# Fitting a nanobody to a DUF2249 protein surface

A protein surface rich in methionine, leucine and proline offers plenty of nonpolar area to bury, but few side chains that can hold a partner in place through hydrogen bonds. This site on a DUF2249 domain-containing protein from Pseudomonadota posed that problem. It spanned helices and proline-rich loops, with a few charged residues that a nanobody had to accommodate as well.

Target sequence: MQRRLDLRGLPPPQPMECILAALATLPPGGRLFALTPMRPLPLLSMLEADGFRWRLRDLQGGGTALRIRHAQPAQA

Starting nanobody (VHH): QVQLQESGGGLVQAGGSLRLSCAASGSTPNVNKVGWYRQAPGKLRELVAAIRLFGSAQYADSVKGRFTISRDNAKNTVYLQMNSLKAEDTAVYYCNARSLSFFGTENYWGQGTQVTVSS

Modelled complex:
């Protein structure tokens, strides 16, 4: 249901690679939770354009918690 | 570090078809969008079509219904199928790949391929 990644120790470009790979396999209704070393602002813009929703929270001690899921489709 | 090679351009009569290919090589980290732009003499470069990593395609209004962008991930290649070509489609067509990082985006461009549509 929810996939969890801790990316705060990885050198660039690995955190972004991991997030994008996880999104490619994220099923409908699935959620991705990721701890990132910083706020991934360019990713957030891409997520909205590509039909994802996200929430982001800053962590005490540095880094961010990011939750991603598919945007719900319009009801048929 | 991304290298893009366009092919498939040429001379074609109006109403005809061409298929452009954009093959990517080298290190391709986090490419999230690949697209085709075109530039006619004396005009600004304009978006023709783009395809995003997670599925959606985007087209300029002037080519909707005539052009189709697609990708073959196994070959790292993006295609532009151009049907019902018109004289106004004459331009140099450029492939663009946009990669994503936490700090911004980077754009990589091919050298371009000429498409000429004769009446």
């Amino acid at each position: 249901m929810q996939r969890r990644l801790d990316l705060r120790g990885l050198p660039p470009p690995q955190p972004m690679e991991c997030i994008l790979a996880a999104l490619a396999t994220l099923p409908p209704g699935g959620r991705l939770f990721a701890l990132t070393p910083m706020r991934p602002l360019p990713l957030l813009s891409m997520l909205e354009a590509d039909g994802f929703r996200w929430r982001l929270r800053d962590l005490q001690g540095g880094g961010t918690a990011l939750r991603i899921r598919h945007a719900q489709p319009a009801q048929a | 570090q991304v290298q893009l090679q366009e092919s498939g351009g040429g001379l074609v009569q109006a109403g005809g078809s061409l298929r452009l290919s954009c093959a990517a090589s080298g290190s391709t980290p986090n490419v999230n969008k690949v697209g085709w732009y075109r530039q006619a003499p004396g005009k600004l470069r304009e978006l023709v079509a783009a395809i995003r990593l997670f599925g959606s395609a985007q087209y300029a209004d002037s080519v909707k219904g005539r052009f189709t962008i697609s990708r073959d991930n196994a070959k790292n290649t993006v295609y532009l199928q151009m049907n019902s070509l018109k004289a106004e489609d004459t331009a140099v067509y450029y492939c663009n790949a946009r990669s994503l990082s936490f700090f911004g985006t980077e754009n990589y461009w091919g050298q371009g391929t000429q498409v000429t549509v004769s009446s």

However plausible they look, the structures and binding effects described here were all computed, and none was measured. Residues are numbered sequentially along each chain, without an antibody numbering scheme. Every change was made in the nanobody, on the best design so far.

## 1. F54Y

In CDR2, the ring of F54 lay against target L20, L23, A24, M46, D50 and F52. Changing it to tyrosine, which adds only a hydroxyl, was predicted to weaken binding. The variant could not be placed reliably on the target, so no contacts were available to explain the loss. F54 stayed.

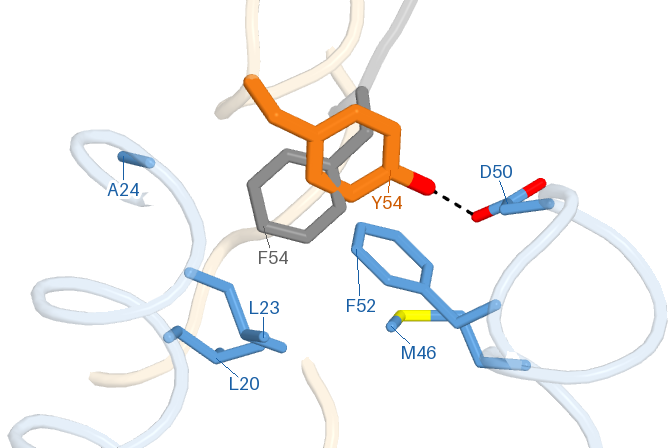
F54Y, with the old side chain in gray, the new one in orange, and target L20, L23, A24, M46, D50 and F52 in blue. Throughout, dashed lines are the polar contacts of just the one model drawn; the text counts only contacts that most of the models share.

## 2. P29S

Serine replaced P29 in CDR1, a proline that only grazed target P13 and E17. Predicted binding improved, and the change was carried forward. S29 rested against target E17 and formed a hydrogen bond with it. Proline has no donor to offer, so this new polar contact was a likely source of the gain.

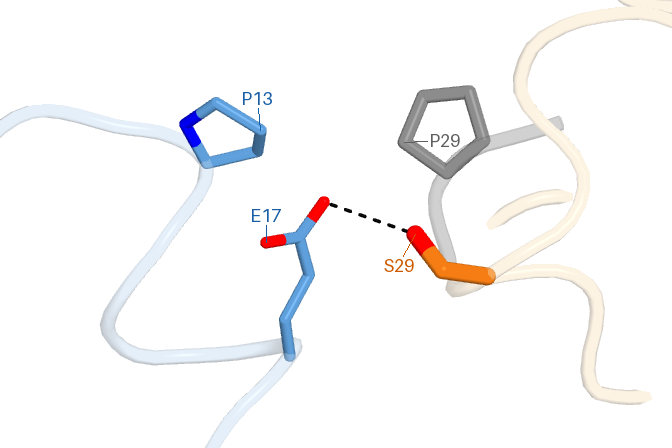
P29S beside target P13 and E17.

## 3. R52Y/F54M/G104P

Before these changes, R52 formed a salt bridge with target D50 and touched A49. F54 lay among target L23, A24, M46 and F52, its backbone hydrogen-bonded to D50, while G104 brushed target P42.

The result was a large predicted loss, with no dependable model of the complex. Removing a charge, removing a ring or constraining CDR3 with proline could each have contributed.

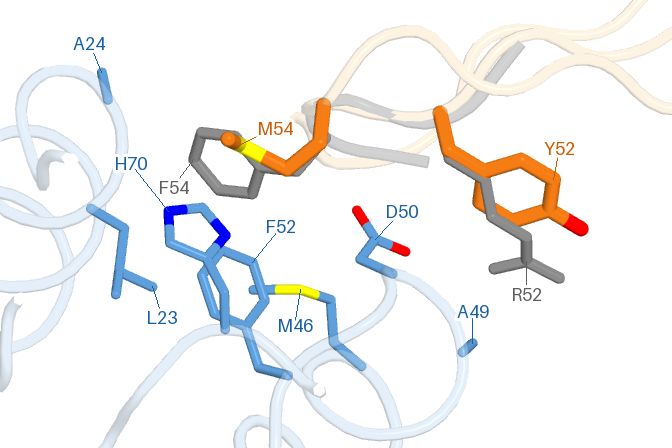
F54M and R52Y near target L23, A24, M46, A49, D50 and F52, with the variant laid onto the earlier design's pose.

## 4. S56K/F102M/F103I

S56 had no lasting contact with the target. In CDR3, F102 nestled among target P15, M16, I19, T36, P37, M38 and P40, and F103 leaned on target M38.

By the model, this design was more likely to bind, and all three changes were kept. M102 reached the same target residues except P37, I103 still met M38, and K56 remained free. Flexible methionine may have suited the hollow better than a rigid ring, although its effect was not isolated here.

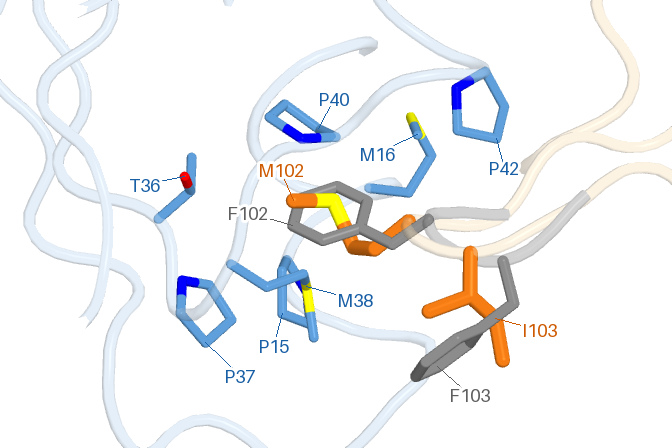
F102M and F103I with target P15, M16, T36, P37, M38, P40 and P42.

## 5. N32F/L53R/G104F

N32 sat against target M46, L53 against target L20, and G104 at the very edge of target P42. Replacing them was predicted to strengthen binding, giving a new best design so far.

Each new side chain kept its predecessor's partner. Elsewhere, K56 gained a hydrogen bond to the backbone of target A49, F54 lost its backbone bond to target D50, and M102 left target I19. Phenylalanine generally packs well against methionine, which makes F32 a plausible contributor, but the credit belonged to the set.

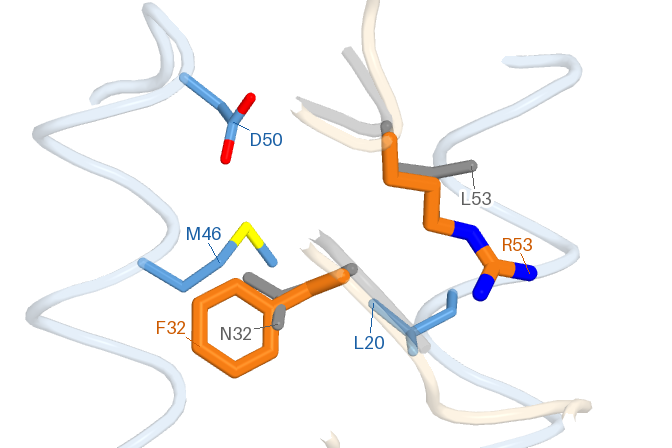
L53R and N32F near target L20, M46 and D50.

## 6. F32Y/M102V/F104I

F32 covered target M46, M102 reached target P15, M16, T36, M38 and P40, and F104 skimmed target P42. With all three replaced, predicted binding was sharply reduced, and no trustworthy bound arrangement emerged. Short, branched valine may have been a poor substitute for methionine, but the other changes could not be cleared of blame.

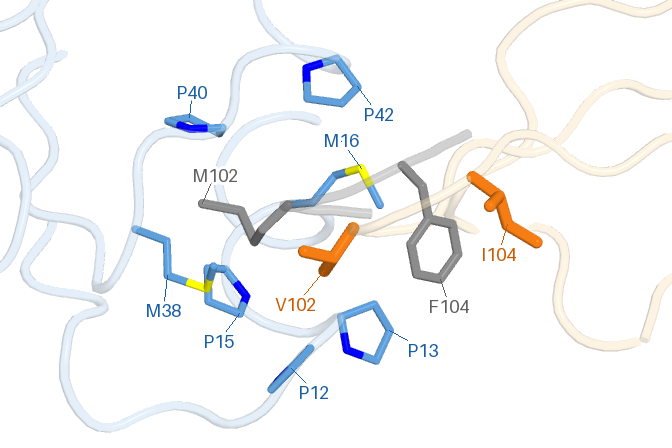
M102V and F104I with target P12, P13, P15, M16, M38, P40 and P42.

## 7. S29N/A57T/S101M

S29 was hydrogen-bonded to target E17, A57 had no regular partner, and S101 lightly touched target M16 and P42. Together the changes brought a predicted gain and were adopted.

N29 stayed against target E17 without the hydrogen bond, T57 remained free, and M101 settled on target P13. N30 also moved to P13, giving up target M16 and E17, while F54 regained target L20. Added nonpolar contact around the proline may have outweighed the lost hydrogen bonding.

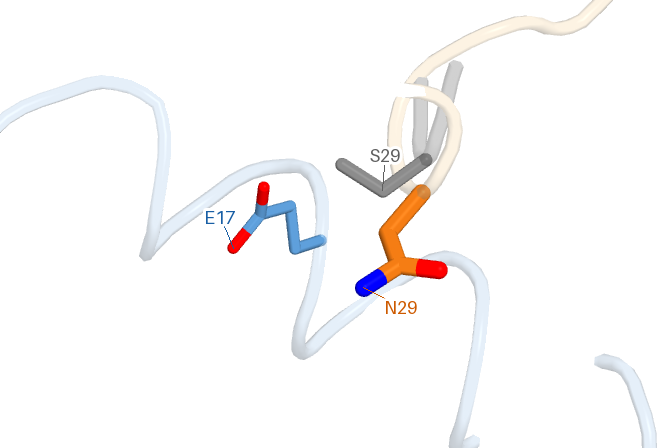
S29N beside target E17.

## 8. N30R/M102G/F104A

N30 now rested on target P13, M102 occupied the hollow formed by target P15, M16, T36, P37, M38 and P40, and F104 grazed target P42. The model rated this design far less likely to bind.

R30 made a salt bridge with target E17, but G102 only brushed target M16 and P42, and the neighboring M101 and I103 lost their packing. A new charge pair apparently could not make up for stripping side chains from CDR3.

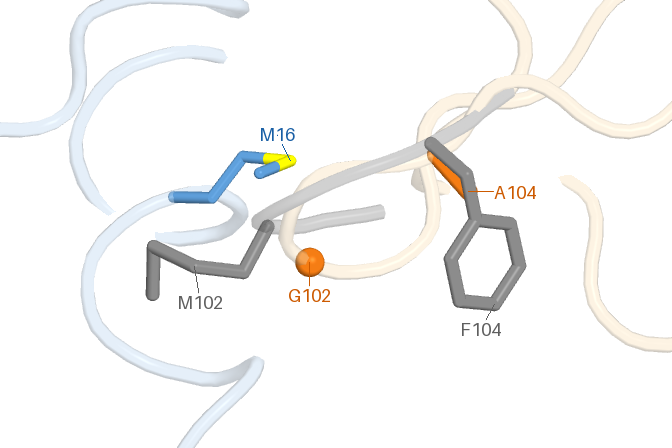
M102G and F104A near target M16, with the old binder laid onto the new pose.

## 9. N29S/M101G/M102F

N29 lay on target E17, M101 on target P13, and M102 in its hollow. Restoring the earlier serine and phenylalanine, with glycine at 101, was predicted to weaken binding greatly.

S29 recovered its hydrogen bond, but F102 met only target P12 and M38, and I103 came off M38. Phenylalanine had fitted the hollow in the starting design, so its placement probably depended on the surrounding loop, including residue 101.

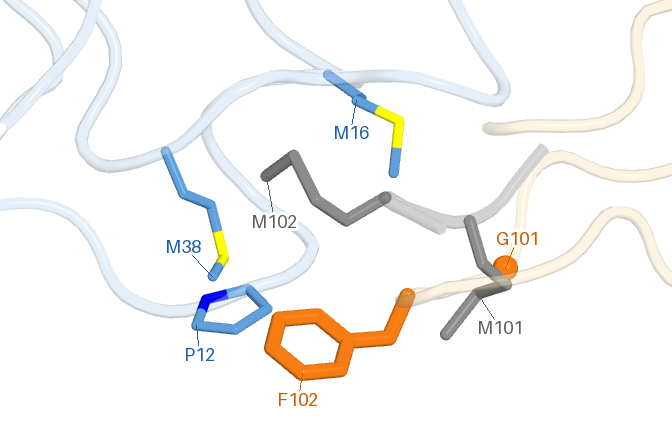
M102F and M101G near target P12, M16 and M38, with the old binder laid onto the new pose.

## 10. R53M/L100I/F104M

R53 touched target L20, L100 spanned target M16, L20, P42 and L43, and F104 skimmed P42. Predicted binding was reduced by these changes.

M53 and M104 kept the old contacts. I100 exchanged target L20 and P42 for M46, and M102 lost target T36. Isoleucine branches closer to the backbone than leucine and may have shifted the loop, though it was not tested alone.

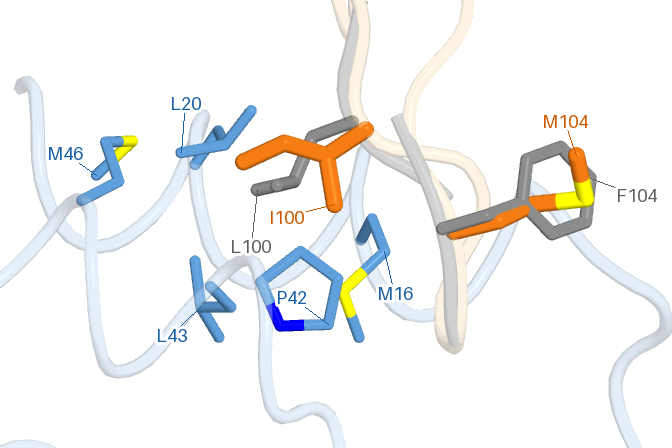
L100I and F104M with target M16, L20, P42, L43 and M46.

## 11. V31I/F54Y/I103L

V31 made glancing contact with target L20, F54 lay against target L20, L23, A24, D50 and F52, and I103 met target M38. Predicted binding was essentially unchanged, and the changes were not kept.

Y54 retained the ring's contacts, added target M46 and hydrogen-bonded to the backbone of target L20. L103 stayed on M38, while I31 had no stable partner. Given the loss in design 1, tyrosine's effect seemed to depend on the rest of the sequence.

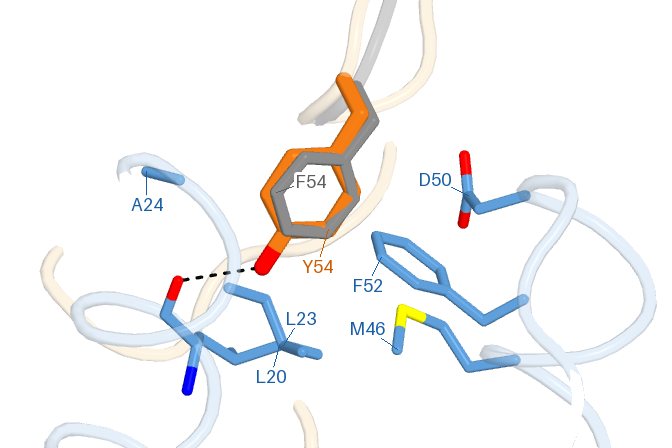
F54Y among target L20, L23, A24, M46, D50 and F52.

## 12. M102W

Tryptophan replaced M102, which touched target P15, M16, T36, P37, M38 and P40. This single change gave a predicted loss.

W102 kept all those partners and reached target L7 and I19 too, so the contacts alone did not explain the result. The bulky ring may have fitted only with strain: touching more of a target need not mean fitting it better.

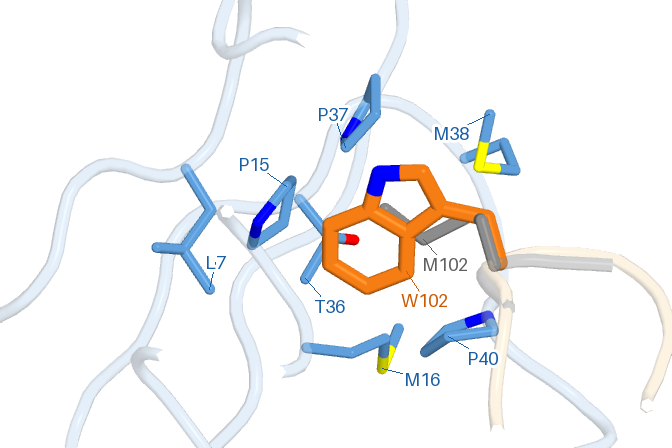
M102W among target L7, P15, M16, T36, P37, M38 and P40.

## 13. N30T/R52Y/M102Y

These changes altered N30 on target P13, R52 in its salt bridge with target D50, and M102 in the hollow. Predicted binding fell steeply.

T30 moved to target M16 and E17. Y52 touched target A49 and D50 without a salt bridge, and K56 lost its bond to A49. Y102 hydrogen-bonded to the backbone of target M38 but missed T36. The CDR2 backbone gained hydrogen bonds to D50, which seemingly could not offset the lost charge, the altered fit at 102, or both.

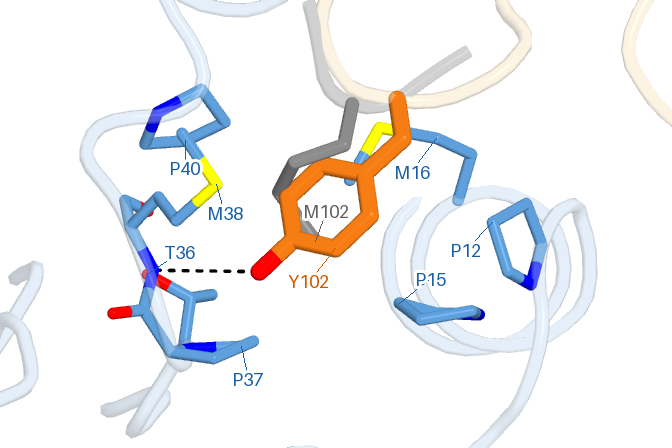
M102Y with target P12, P15, M16, T36, P37, M38 and P40.

## 14. I103Y

I103, which leaned on target M38, became tyrosine. The design was less likely to bind, by the model. Y103 also lay on M38, so the contacts offered no clear reason. A larger, partly polar side chain may have had little to gain there.

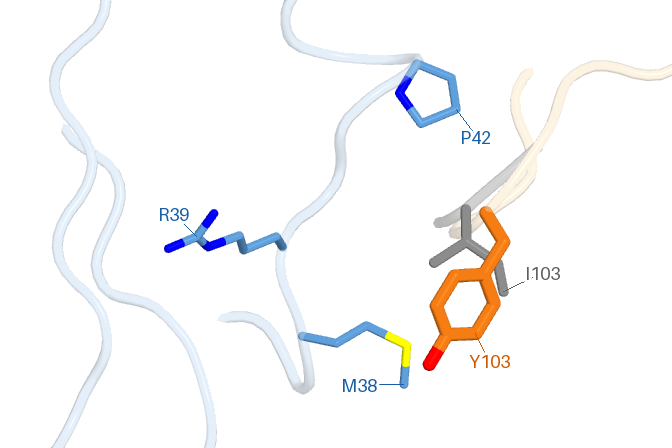
I103Y near target M38, R39 and P42.

## 15. R53L/K56W/M102V

R53 rested on target L20, K56 touched target D50 and bonded to the backbone of A49, and M102 filled the hollow. A large predicted loss followed their replacement.

L53 kept target L20, but W56 found no steady partner, and V102 traded target T36 and P37 for P12. Both valine's shorter reach and the removal of positive charge near the target's acidic D50 were plausible causes.

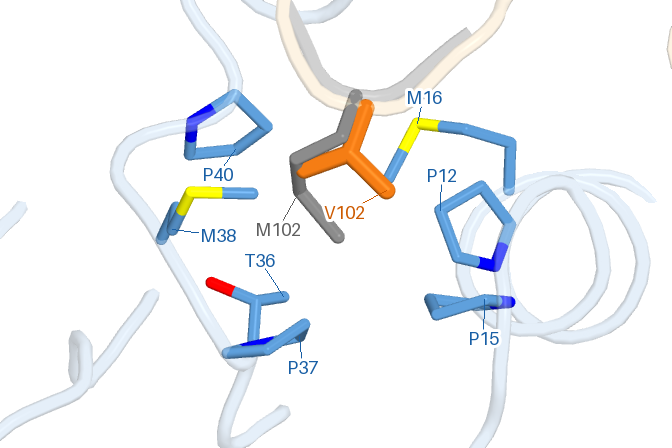
M102V with target P12, P15, M16, T36, P37, M38 and P40.

## 16. N30Y/F54Y/M102V

N30 sat on target P13, F54 on the patch around target L23 and A24, and M102 in the hollow. The combination was predicted to weaken binding severely, and the complex could not be modelled with confidence. Every design containing V102 had fared very poorly, which cast suspicion on valine, although it always came with other changes.

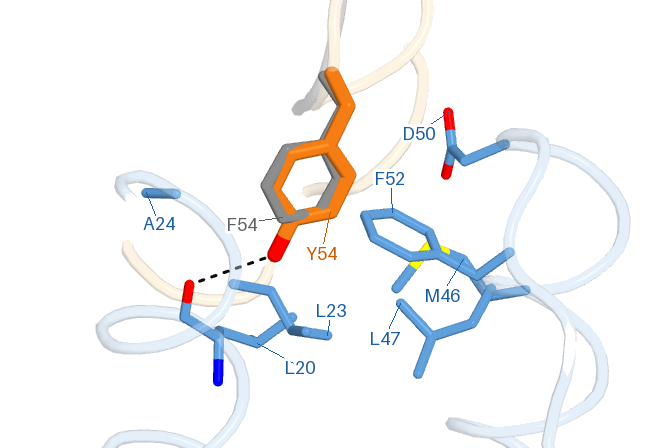
F54Y near target L20, L23, A24, M46, L47, D50 and F52.

## 17. F54I

Isoleucine replaced F54, whose ring touched target L20, L23, A24, D50 and F52. Predicted binding was reduced. I54 kept only D50 and lost the nonpolar partners, suggesting that this position needed the reach and flat face of a ring as well as hydrophobicity.

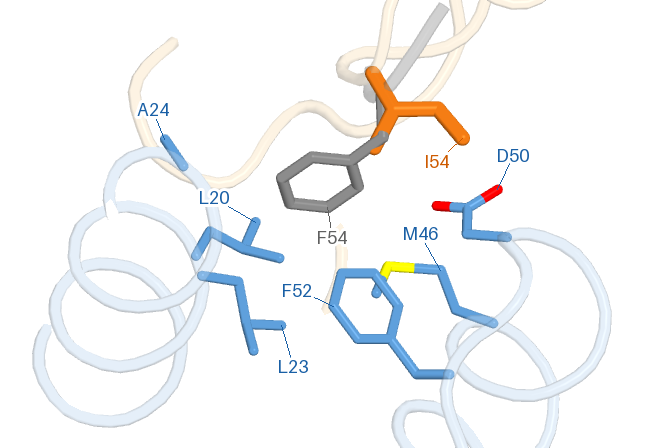
F54I with target L20, L23, A24, M46, D50 and F52.

## 18. N29S/M101G/F104Y

N29 lay against target E17, M101 covered target P13, and F104 brushed target P42. The changes produced a predicted loss.

S29 and N30 both formed hydrogen bonds with target E17, and Y104 remained peripheral, but neither G101 nor N30 covered target P13. As in design 7, packing around that proline appeared to matter more than the hydrogen bonds. The loss was milder than in design 9, which shared N29S/M101G, hinting that M102F had added to the damage there.

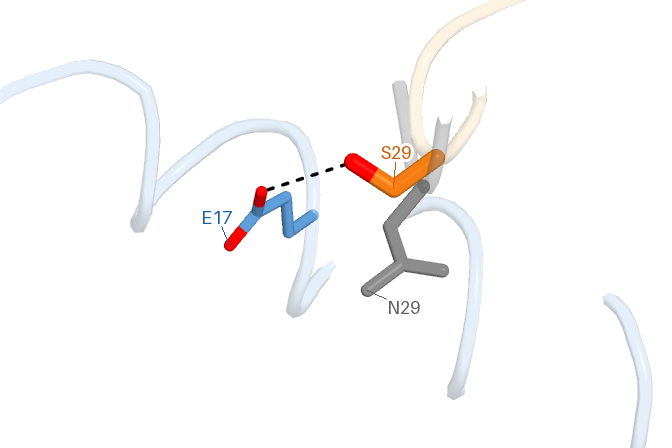
N29S beside target E17.

## The resulting nanobody

Design 7 was the best overall. It differed from the start by P29N/N32F/L53R/S56K/A57T/S101M/F102M/F103I/G104F, its predicted binding was greatly improved, and its interface was modelled with confidence.

Final sequence: QVQLQESGGGLVQAGGSLRLSCAASGSTNNVFKVGWYRQAPGKLRELVAAIRRFGKTQYADSVKGRFTISRDNAKNTVYLQMNSLKAEDTAVYYCNARSLMMIFTENYWGQGTQVTVSS

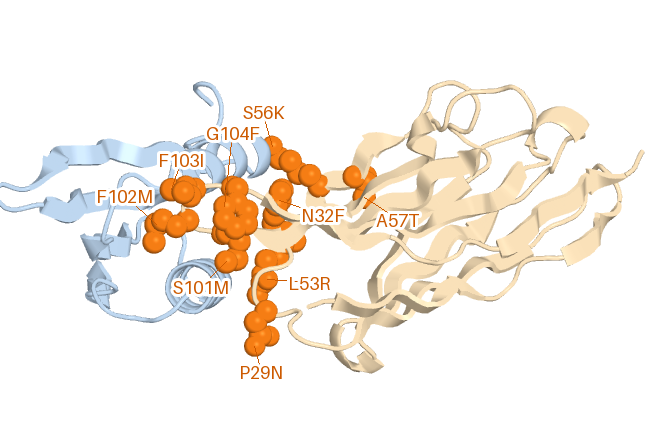
The whole final complex, with the target in pale blue, the binder in pale orange, and side chains that differ from the start as orange spheres.

## What this target wants from a binder

The predictions favored well-fitted nonpolar side chains in two regions. In CDR3, methionine at 102 occupied the hollow between target P15, M16 and the stretch from T36 to P40. Around it, leucine at 100 lay on target M16, L20, P42 and L43, methionine at 101 on target P13, and a compact aliphatic residue at 103 on target M38. In CDR2, phenylalanine at 54 covered target L20, L23, A24 and F52.

The favored design also placed positive charge beside target D50, with R52 making the salt bridge and K56 bonding to the backbone of target A49. F32 on target M46, R53 on target L20, and asparagines at 29 and 30 beside target E17 and P13 completed the interface, though their separate contributions were not established.

Single changes argued against tryptophan at 102, tyrosine at 103 and isoleucine at 54, while tyrosine at 54 was at best tolerated. Combined changes argued, less directly, against small or aromatic replacements for M102, glycine at 101 and removing the charge at 52. Above all, the predictions favored preserving the nonpolar fit over trading it for an extra hydrogen bond or salt bridge.